Side-chain substitutions in a nanobody designed against a Bacteroidota DUF4377 protein

The site on this DUF4377 domain-containing protein from Bacteroidota posed a mixed chemical problem. A binder had to satisfy exposed backbone groups and polar side chains while covering the aromatic and aliphatic residues among them. The structures and all effects on binding came from a predictive model, and none was measured.

Target sequence: MKTISNILLFAFFLFFASCKDSEGFLVQETNYIVASSKADCQGIGPQKCYLIKEKNTQDWQYLYSTIIGFKYEEGFEYEVLISEKEIENPPQDSSSIAYTLLKVISKIEKTSENLPN

Starting nanobody (VHH) sequence: QVQLVESGGGMVQPGGSLRLSCAASGFTFSYYNMAWVRRAPGKGPEWVSTIKNGDGETYYADSVKGRFTISRDNAKNTLYLQMNSLKPEDTALYYCARGPNGISSSPHPPIDYWGQGTQVTVSS

Predicted structure:
């Protein structure tokens, strides 16, 4: 009885270990500057978007997703490290990215420059 | 293949309530902003409500504020619309829609997927 139970538990652990590599997620870590204010944006209807840019770029872009784990405060410009997790080789119509805060690199009280209206 | 299947429509008297559901499949539901859009007879589409992914921030058209409540259950891949105090002008085909979730240079990206709709009829 003990020997059989140990074998089953061992096989169960091996099964779990082999599954974690098969998820097929692409993970990229990107530094973003997050603007001191959100902007009005129009997805399906009116909402607010983060304004972000990569370090050393000039143009603000709209991020429609939330940033998981990010406690955003109006009036501060942030530099953050973001995990971008995407399904590797997704079906054509199922592409999606999760944005997760890994680290707040800086948080500076200022008004961001060149914000879109 | 992305699928959005609405249900819960029906006929109801003015002042009544209905709860719509939208079963989502073929994509990672929790990553996407979701919305309800309606089309009344002889009219174009009208946005009703949006719920964002993550923290679930909600937005409503003025015509439904205080009467409708959007919600989602990410574990069940399901979007909901609780409709209270229904009026004849709420009569429409109600669609579940998947909104953008990524980065765009535009504040007006196109809507990419819609369901087939569920009919709501409010009449005495």
């Amino acid at each position: 009885m003990k020997t059989i139970s140990n074998i089953l538990l061992f096989a169960f652990f091996l099964f779990f270990a082999s599954c974690k590599d098969s998820e097929g997620f692409l993970v990229q870590e990107t530094n973003y500057i997050v603007a001191s204010s959100k902007a009005d944006c129009q997805g399906i209807g009116p909402q607010k978007c983060y304004l972000i840019k990569e370090k050393n770029t000039q143009d603000w872009q709209y991020l429609y997703s939330t940033i998981i784990g990010f406690k955003y405060e109006e009036g501060f410009e942030y530099e953050v490290l973001i995990s971008e997790k995407e399904i590797e080789n997704p079906p054509q119509d199922s592409s999606s990215i999760a944005y997760t805060l890994l680290k707040v690199i800086s948080k500076i009280e200022k008004t961001s420059e060149n914000l879109p209206n | 293949q992305v699928q959005l299947v609405e249900s819960g429509g029906g006929m109801v008297q003015p002042g009544g309530s209905l709860r719509l559901s939208c079963a989502a499949s073929g994509f990672t539901f929790s990553y996407y902003n979701m919305a309800w859009v309606r089309r009344a007879p002889g009219k174009g589409p009208e946005w009703v409500s949006t719920i964002k992914n993550g923290d679930g921030e909600t937005y409503y058209a003025d015509s439904v504020k205080g009467r409708f409540t959007i919600s989602r259950d990410n574990a069940k891949n399901t979007l909901y619309l609780q409709m209270n105090s229904l009026k004849p002008e709420d009569t429409a085909l109600y669609y579940c829609a998947r909104g953008p979730n990524g980065i765009s240079s535009s504040p007006h990206p196109p809507i990419d997927y819609w369901g087939q709709g569920t009919q709501v009829t409010v009449s005495s």

Numbering is sequential along each chain and follows no antibody scheme. All three binding loops (CDR1 to CDR3) and part of the framework met the target. Each variant was made from and compared with the reference, the best design up to that point.

Changing asparagine 53 to threonine in CDR2 and proline 107 to phenylalanine in CDR3 left predicted binding about the same, and neither was kept. Thr53 rested against target Ser65 and Thr66, where asparagine had formed hydrogen bonds. Phe107 packed against target Gln42 in place of Tyr62 and preserved the proline's backbone hydrogen bonds.

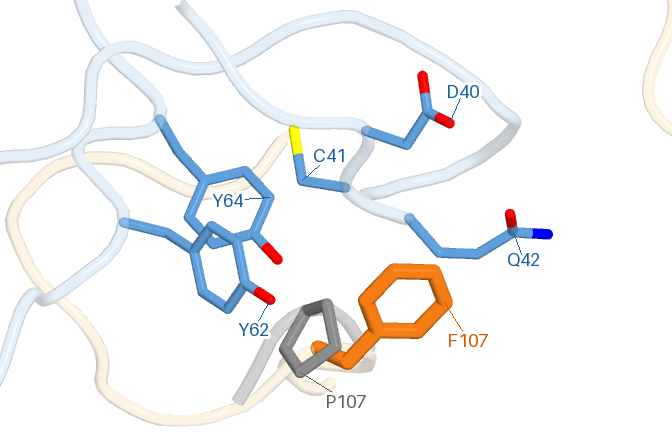
Proline 107 to phenylalanine near target Cys41, Gln42, Tyr62 and Tyr64, with the old side chain gray, the new one orange and target residues blue. Dashes in these pictures mark polar contacts in a single prediction; the description keeps to bonds found in a majority of the models.

Tyrosine 31 to leucine in CDR1, with lysine 52 to leucine in CDR2, was predicted to improve binding and gave a new reference. Leu31 retained contact with target Ser96 and Ala98 but not Ile97. Leu52 lay against target Gln47, giving up the lysine's hydrogen bonds, while binder Arg98 gained a salt bridge to target Asp93. Avoiding the cost of partly burying a lysine may have helped, but neither substitution was tested alone.

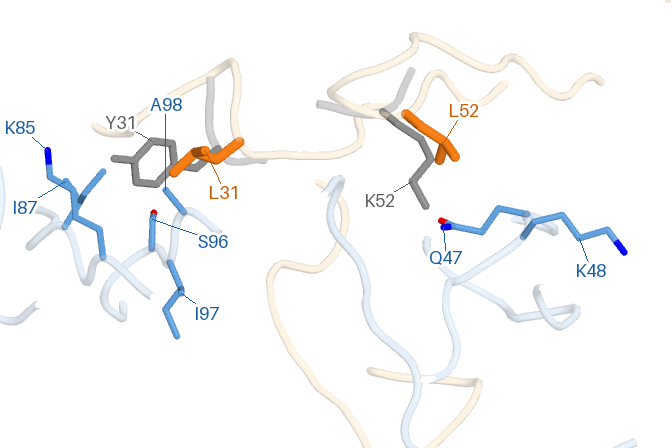
Tyrosine 31 to leucine and lysine 52 to leucine, with target Gln47, Lys48, Ser96, Ile97 and Ala98.

Proline 107 to valine made no appreciable difference to the prediction and was not retained. Valine added contact with target Cys41 and kept the backbone hydrogen bonds to target Gln42 and Tyr64. Since phenylalanine had also kept them, this position probably worked mainly through its backbone.

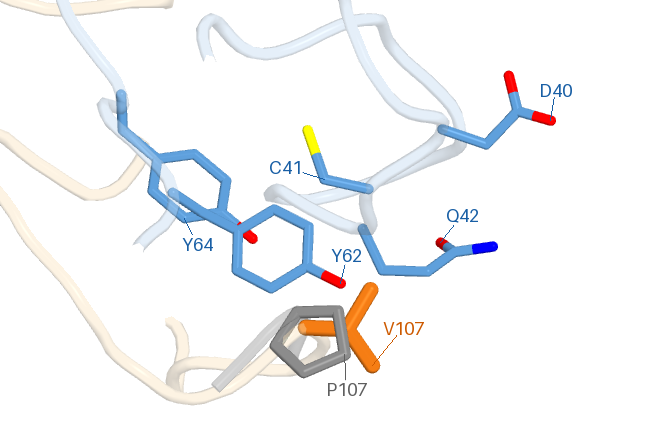
Proline 107 to valine, with target Cys41, Gln42, Tyr62 and Tyr64.

Glycine 26 to valine in CDR1 and asparagine 53 to aspartate together produced a predicted gain, and both were carried forward. Val26 packed against target Pro90, which glycine had only grazed. Asp53 kept the hydrogen bond to the backbone of target Thr66, added one to its side chain and contacted target Ser65. Either the added nonpolar surface or the pairing of carboxylate and hydroxyl could have been responsible.

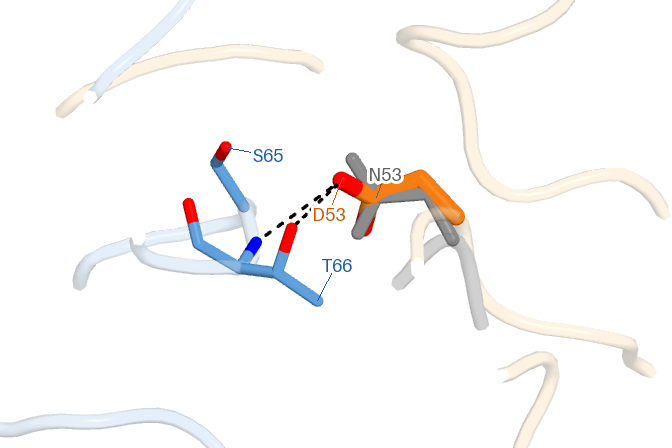
Asparagine 53 to aspartate beside target Ser65 and Thr66.

A variant with phenylalanine 27 to tyrosine in CDR1 and aspartate 55 to glutamate in CDR2 scored about level with the reference, which stood. Tyr27 gained a hydrogen bond to the backbone of target Glu88, while position 55 lost its marginal contact with target Thr66. Binder Thr28 formed new hydrogen bonds, but Val26 left target Pro90, so the changes may have offset one another.

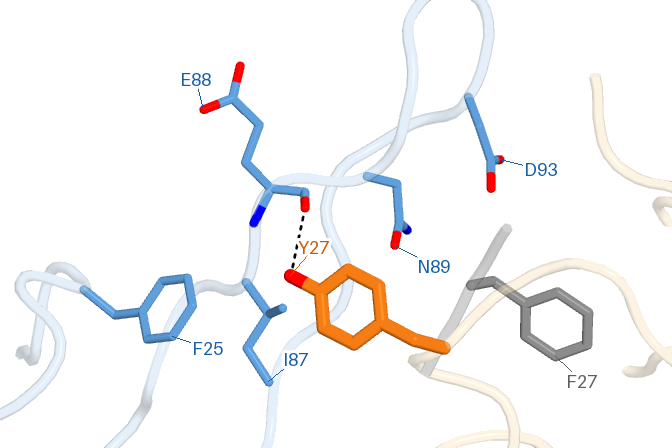
Phenylalanine 27 to tyrosine, with target Glu88, Asn89 and Asp93.

Leucine 52 to threonine was neutral in the model, and leucine stayed. The shorter side chain hardly reached target Gln47, while binder Glu57 gained a salt bridge to target Lys38. Either the leucine's packing mattered little or the new bridge compensated for it.

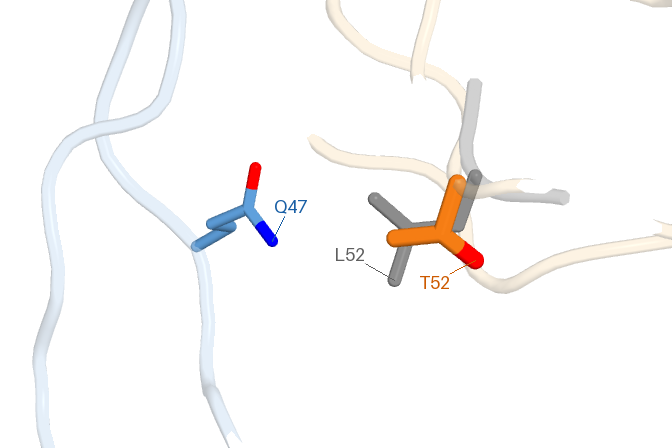
Leucine 52 to threonine beside target Gln47.

Tyrosine 32 to phenylalanine in CDR1, combined with proline 100 to glycine in CDR3, was predicted to impair binding and was dropped. Phe32 still touched target Ser96 but lacked the hydroxyl to hydrogen-bond with it. Gly100 lost the proline's packing against target Gly43 and Tyr64 and probably loosened the loop. Both losses could have contributed.

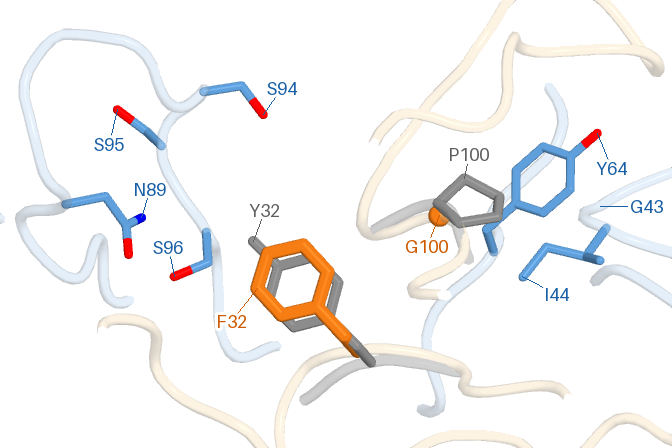
Tyrosine 32 to phenylalanine and proline 100 to glycine, with target Gly43, Tyr64 and Ser96.

With leucine 31 to isoleucine and, in CDR3, glycine 102 to alanine, the design scored far below the reference and was discarded. Ile31 contacted target Ile87 instead of Ser96 and Ala98. Ala102 kept the backbone hydrogen bond with target Tyr64, but binder Ser104 no longer packed against that residue. A methyl group may have crowded this stretch of CDR3, although the contacts alone did not explain so large a loss.

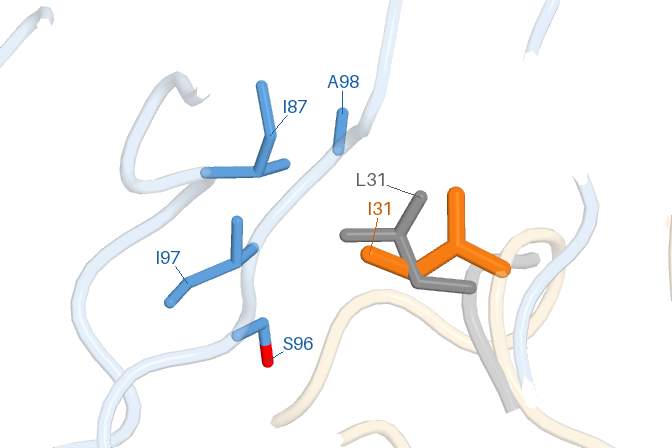
Leucine 31 to isoleucine, with target Ile87, Ser96 and Ala98.

Changing tyrosine 59 to lysine in CDR2 and asparagine 101 to valine in CDR3 made the nanobody less likely to bind, by the model, and the reference was unchanged. Tyr59 had covered target Gln47 and hydrogen-bonded to the backbone of target Lys48, whereas lysine made only glancing contact. Valine had no polar side chain to replace the asparagine's bond to the backbone of target Ile97.

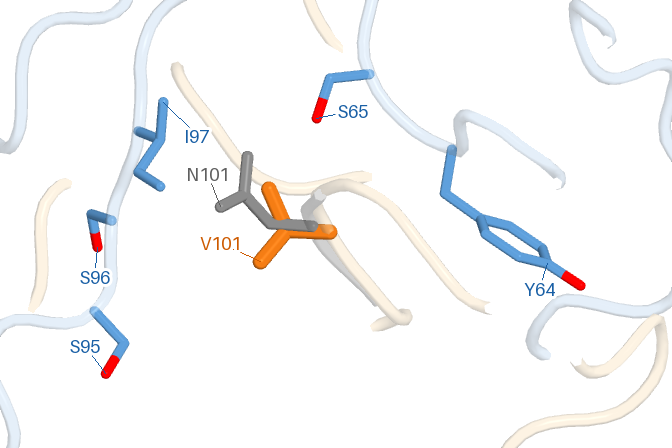
Asparagine 101 to valine, with target Tyr64, Ser65, Ser95 and Ile97.

Asparagine 101 to glutamine scored above the reference and replaced it. Glutamine made the same hydrogen bond to the backbone of target Ile97, while binder Leu31 lost contact with target Ser96 and binder Asn33 lost a bond to target Gln47. The longer amide may have reached its partner with less strain, but no new contact accounted for the gain.

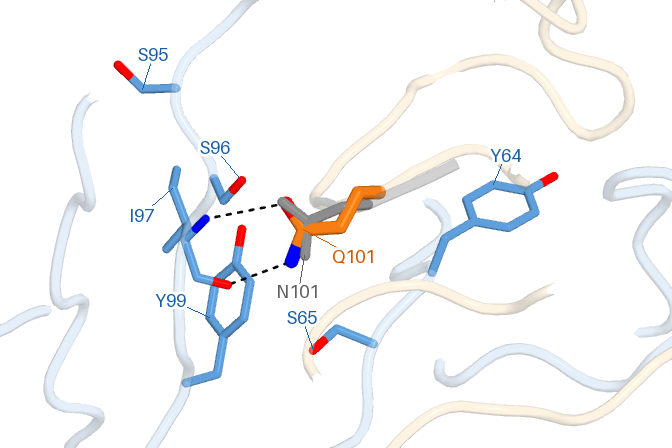
Asparagine 101 to glutamine, with target Tyr64, Ser65, Ile97 and Tyr99.

Tyrosine 113 to arginine, at the end of CDR3, left the prediction essentially unchanged and was not adopted. A hydrogen bond to the backbone of target Gln92 gave way to a salt bridge with target Asp93, apparently an even exchange.

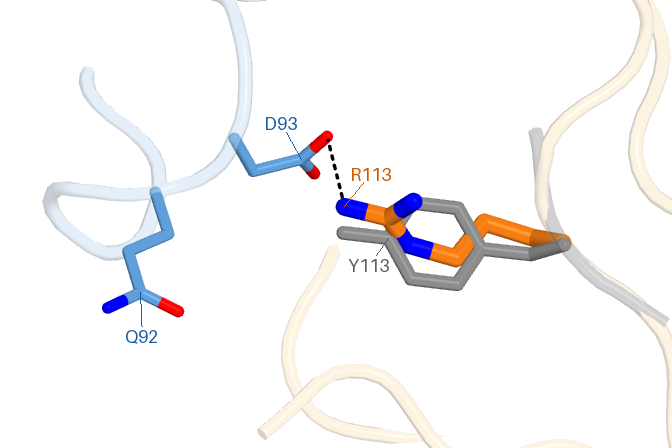
Tyrosine 113 to arginine beside target Gln92 and Asp93.

Glycine 99 to glutamine and glycine 102 to leucine, both in CDR3, caused a large predicted loss and were rejected. Gln99 formed hydrogen bonds with target Ile44 and Gln47 where glycine had made little contact, and Leu102 kept its backbone bond to target Tyr64. However, binder Pro100 lost its packing against target Gly43 and Tyr64, as did binder Ala97 against target Ile44. The added bulk seemed to have displaced neighbouring residues.

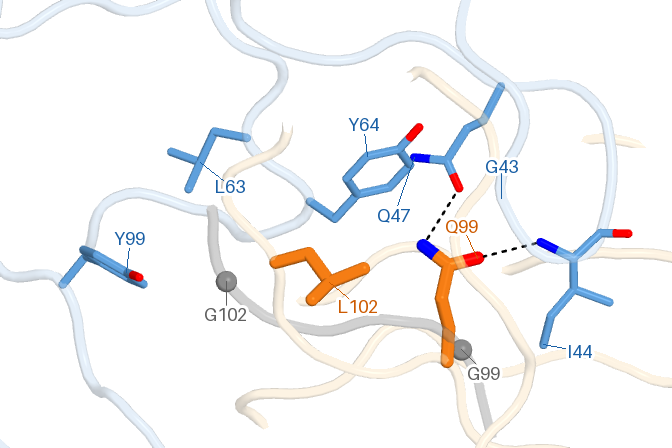
Glycine 99 to glutamine and glycine 102 to leucine, with target Gly43, Ile44, Gln47 and Tyr64.

A variant combining glutamine 101 to asparagine with serine 104 to alanine in CDR3 scored below the reference and was set aside. Asn101 still bonded to target Ile97, and Ala104 kept the serine's contacts with target Tyr62 and Tyr64, although binder Ser106 lost its backbone bond to the latter. Undoing the earlier gain at position 101 may have been enough, so the alanine's effect remained uncertain.

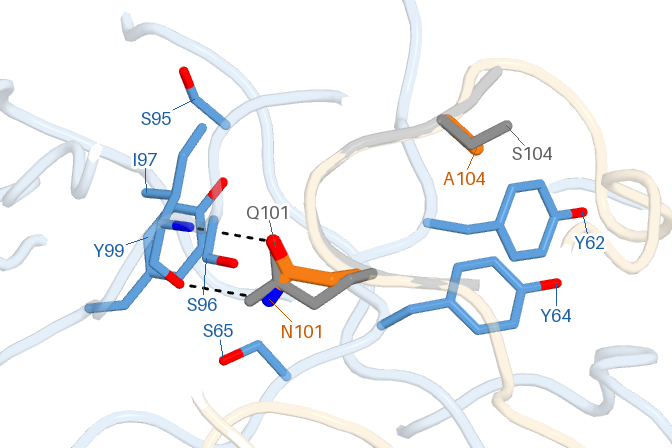
Glutamine 101 to asparagine and serine 104 to alanine, with target Tyr62, Tyr64 and Ile97.

Aspartate 53 to asparagine, with histidine 108 to isoleucine in CDR3, was predicted to impair binding, and neither was kept. Asn53 retained the bond to the backbone of target Thr66 but lost the bond to its hydroxyl and the contact with target Ser65. Ile108 lay against target Gln42 as histidine had. The contacts pointed toward position 53 without excluding a cost at 108.

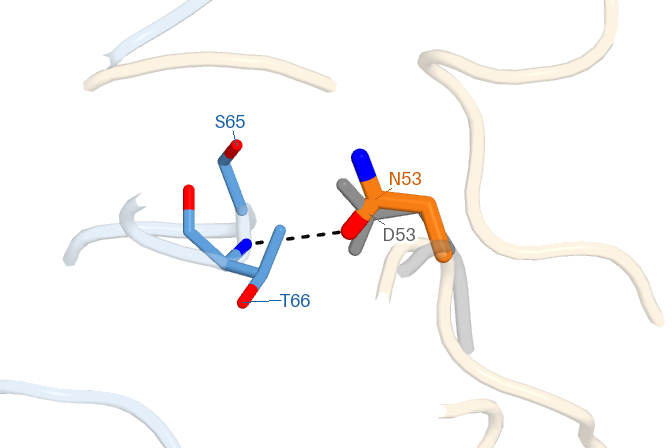
Aspartate 53 to asparagine beside target Ser65 and Thr66.

Changing glycine 102 to glutamate and isoleucine 103 to proline in CDR3 made binding far less likely, by the model, and the reference stood. Glu102 touched target Ile97 but lost the backbone pairing with target Tyr64. Ile103 had sat among target Tyr32, Ile52, Gln61 and Tyr99, and proline reached neither tyrosine. The pair probably disrupted both the loop's backbone geometry and its hydrophobic packing.

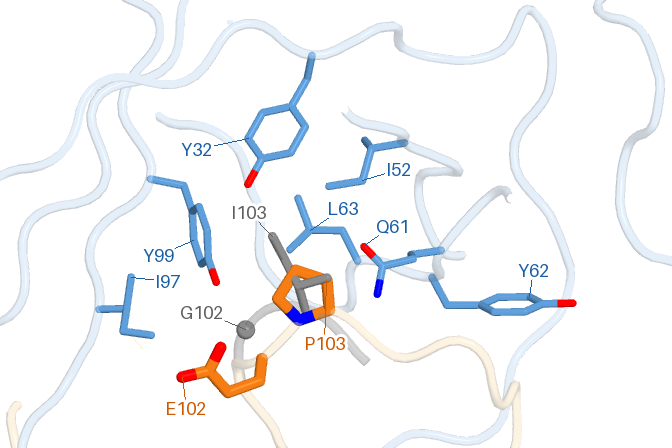
Glycine 102 to glutamate and isoleucine 103 to proline, with target Tyr32, Ile52, Gln61, Ile97 and Tyr99.

Serine 105 to arginine in CDR3 brought neither a predicted gain nor a loss and was not carried forward. Serine had only brushed the target, whereas arginine formed a salt bridge with target Asp59 and lay along Gln61; binder Val2 meanwhile lost contact with target Asp93. Salt bridges exposed to water often add little, which may have applied here.

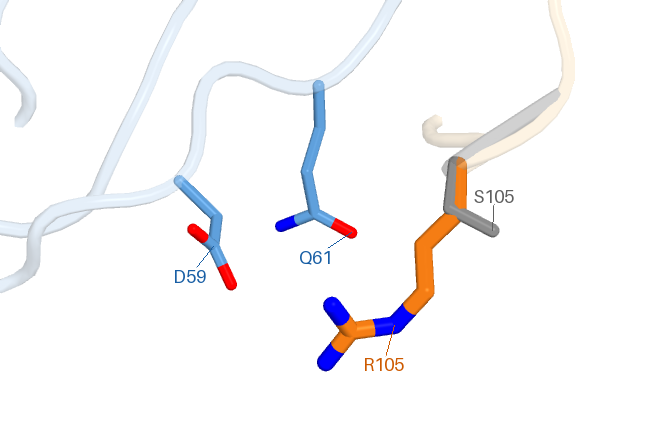
Serine 105 to arginine beside target Asp59 and Gln61.

Tyrosine 32 to proline together with aspartate 53 to asparagine scored far below the reference and was discarded. Pro32 made no lasting contact, forfeiting the tyrosine's packing and hydrogen bond with target Ser96. Asn53 lost contact with target Ser65 but this time kept its bonds to Thr66. The loss exceeded that of the earlier variant restoring Asn53, suggesting a further cost from proline, which may also have distorted CDR1.

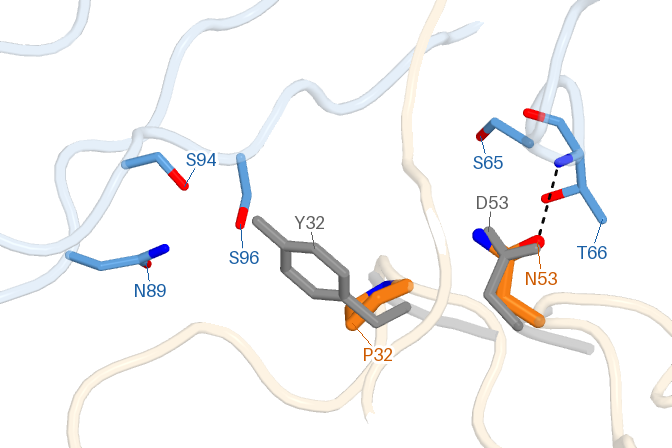
Tyrosine 32 to proline and aspartate 53 to asparagine, with target Ser65, Thr66 and Ser96.

The best design overall carried glycine 26 to valine, tyrosine 31 to leucine, lysine 52 to leucine, asparagine 53 to aspartate and asparagine 101 to glutamine. It scored far above the starting nanobody, and its interface was predicted with confidence.

Final sequence: QVQLVESGGGMVQPGGSLRLSCAASVFTFSLYNMAWVRRAPGKGPEWVSTILDGDGETYYADSVKGRFTISRDNAKNTLYLQMNSLKPEDTALYYCARGPQGISSSPHPPIDYWGQGTQVTVSS

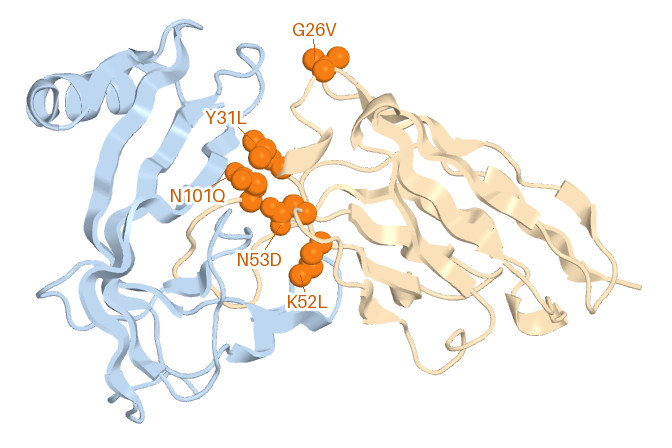
The final complex, with the target pale blue, the binder pale orange and side chains that differ from the start as orange spheres.

Overall, the predictions favored a binder whose CDR3 backbone paired with target Tyr64, Tyr62 and Gln42 through positions 102, 104 and 107. Around that pairing, they favored proline at 100 against target Gly43 and Tyr64, glycine at 102, and a hydrophobic isoleucine at 103 reaching target Tyr32 and Tyr99. Glutamine at 101, offering an amide to the backbone of target Ile97, was the only substitution to give a predicted gain alone. Evidence from paired substitutions supported binder Asp53 against target Thr66, tyrosines at binder positions 32 and 59 that both packed and hydrogen-bonded, and the aliphatic Val26 and Leu31.

Binder positions 52, 105, 107 and 113 tolerated other side chains, and added salt bridges did not by themselves raise predicted binding. The model disfavored variants that removed the hydrogen-bonding groups of binder Tyr32 or Tyr59, or the amide at 101. It most strongly disfavored those with proline at 32 or 103, or with any of the side chains tried at 102, although each of these came with a second substitution.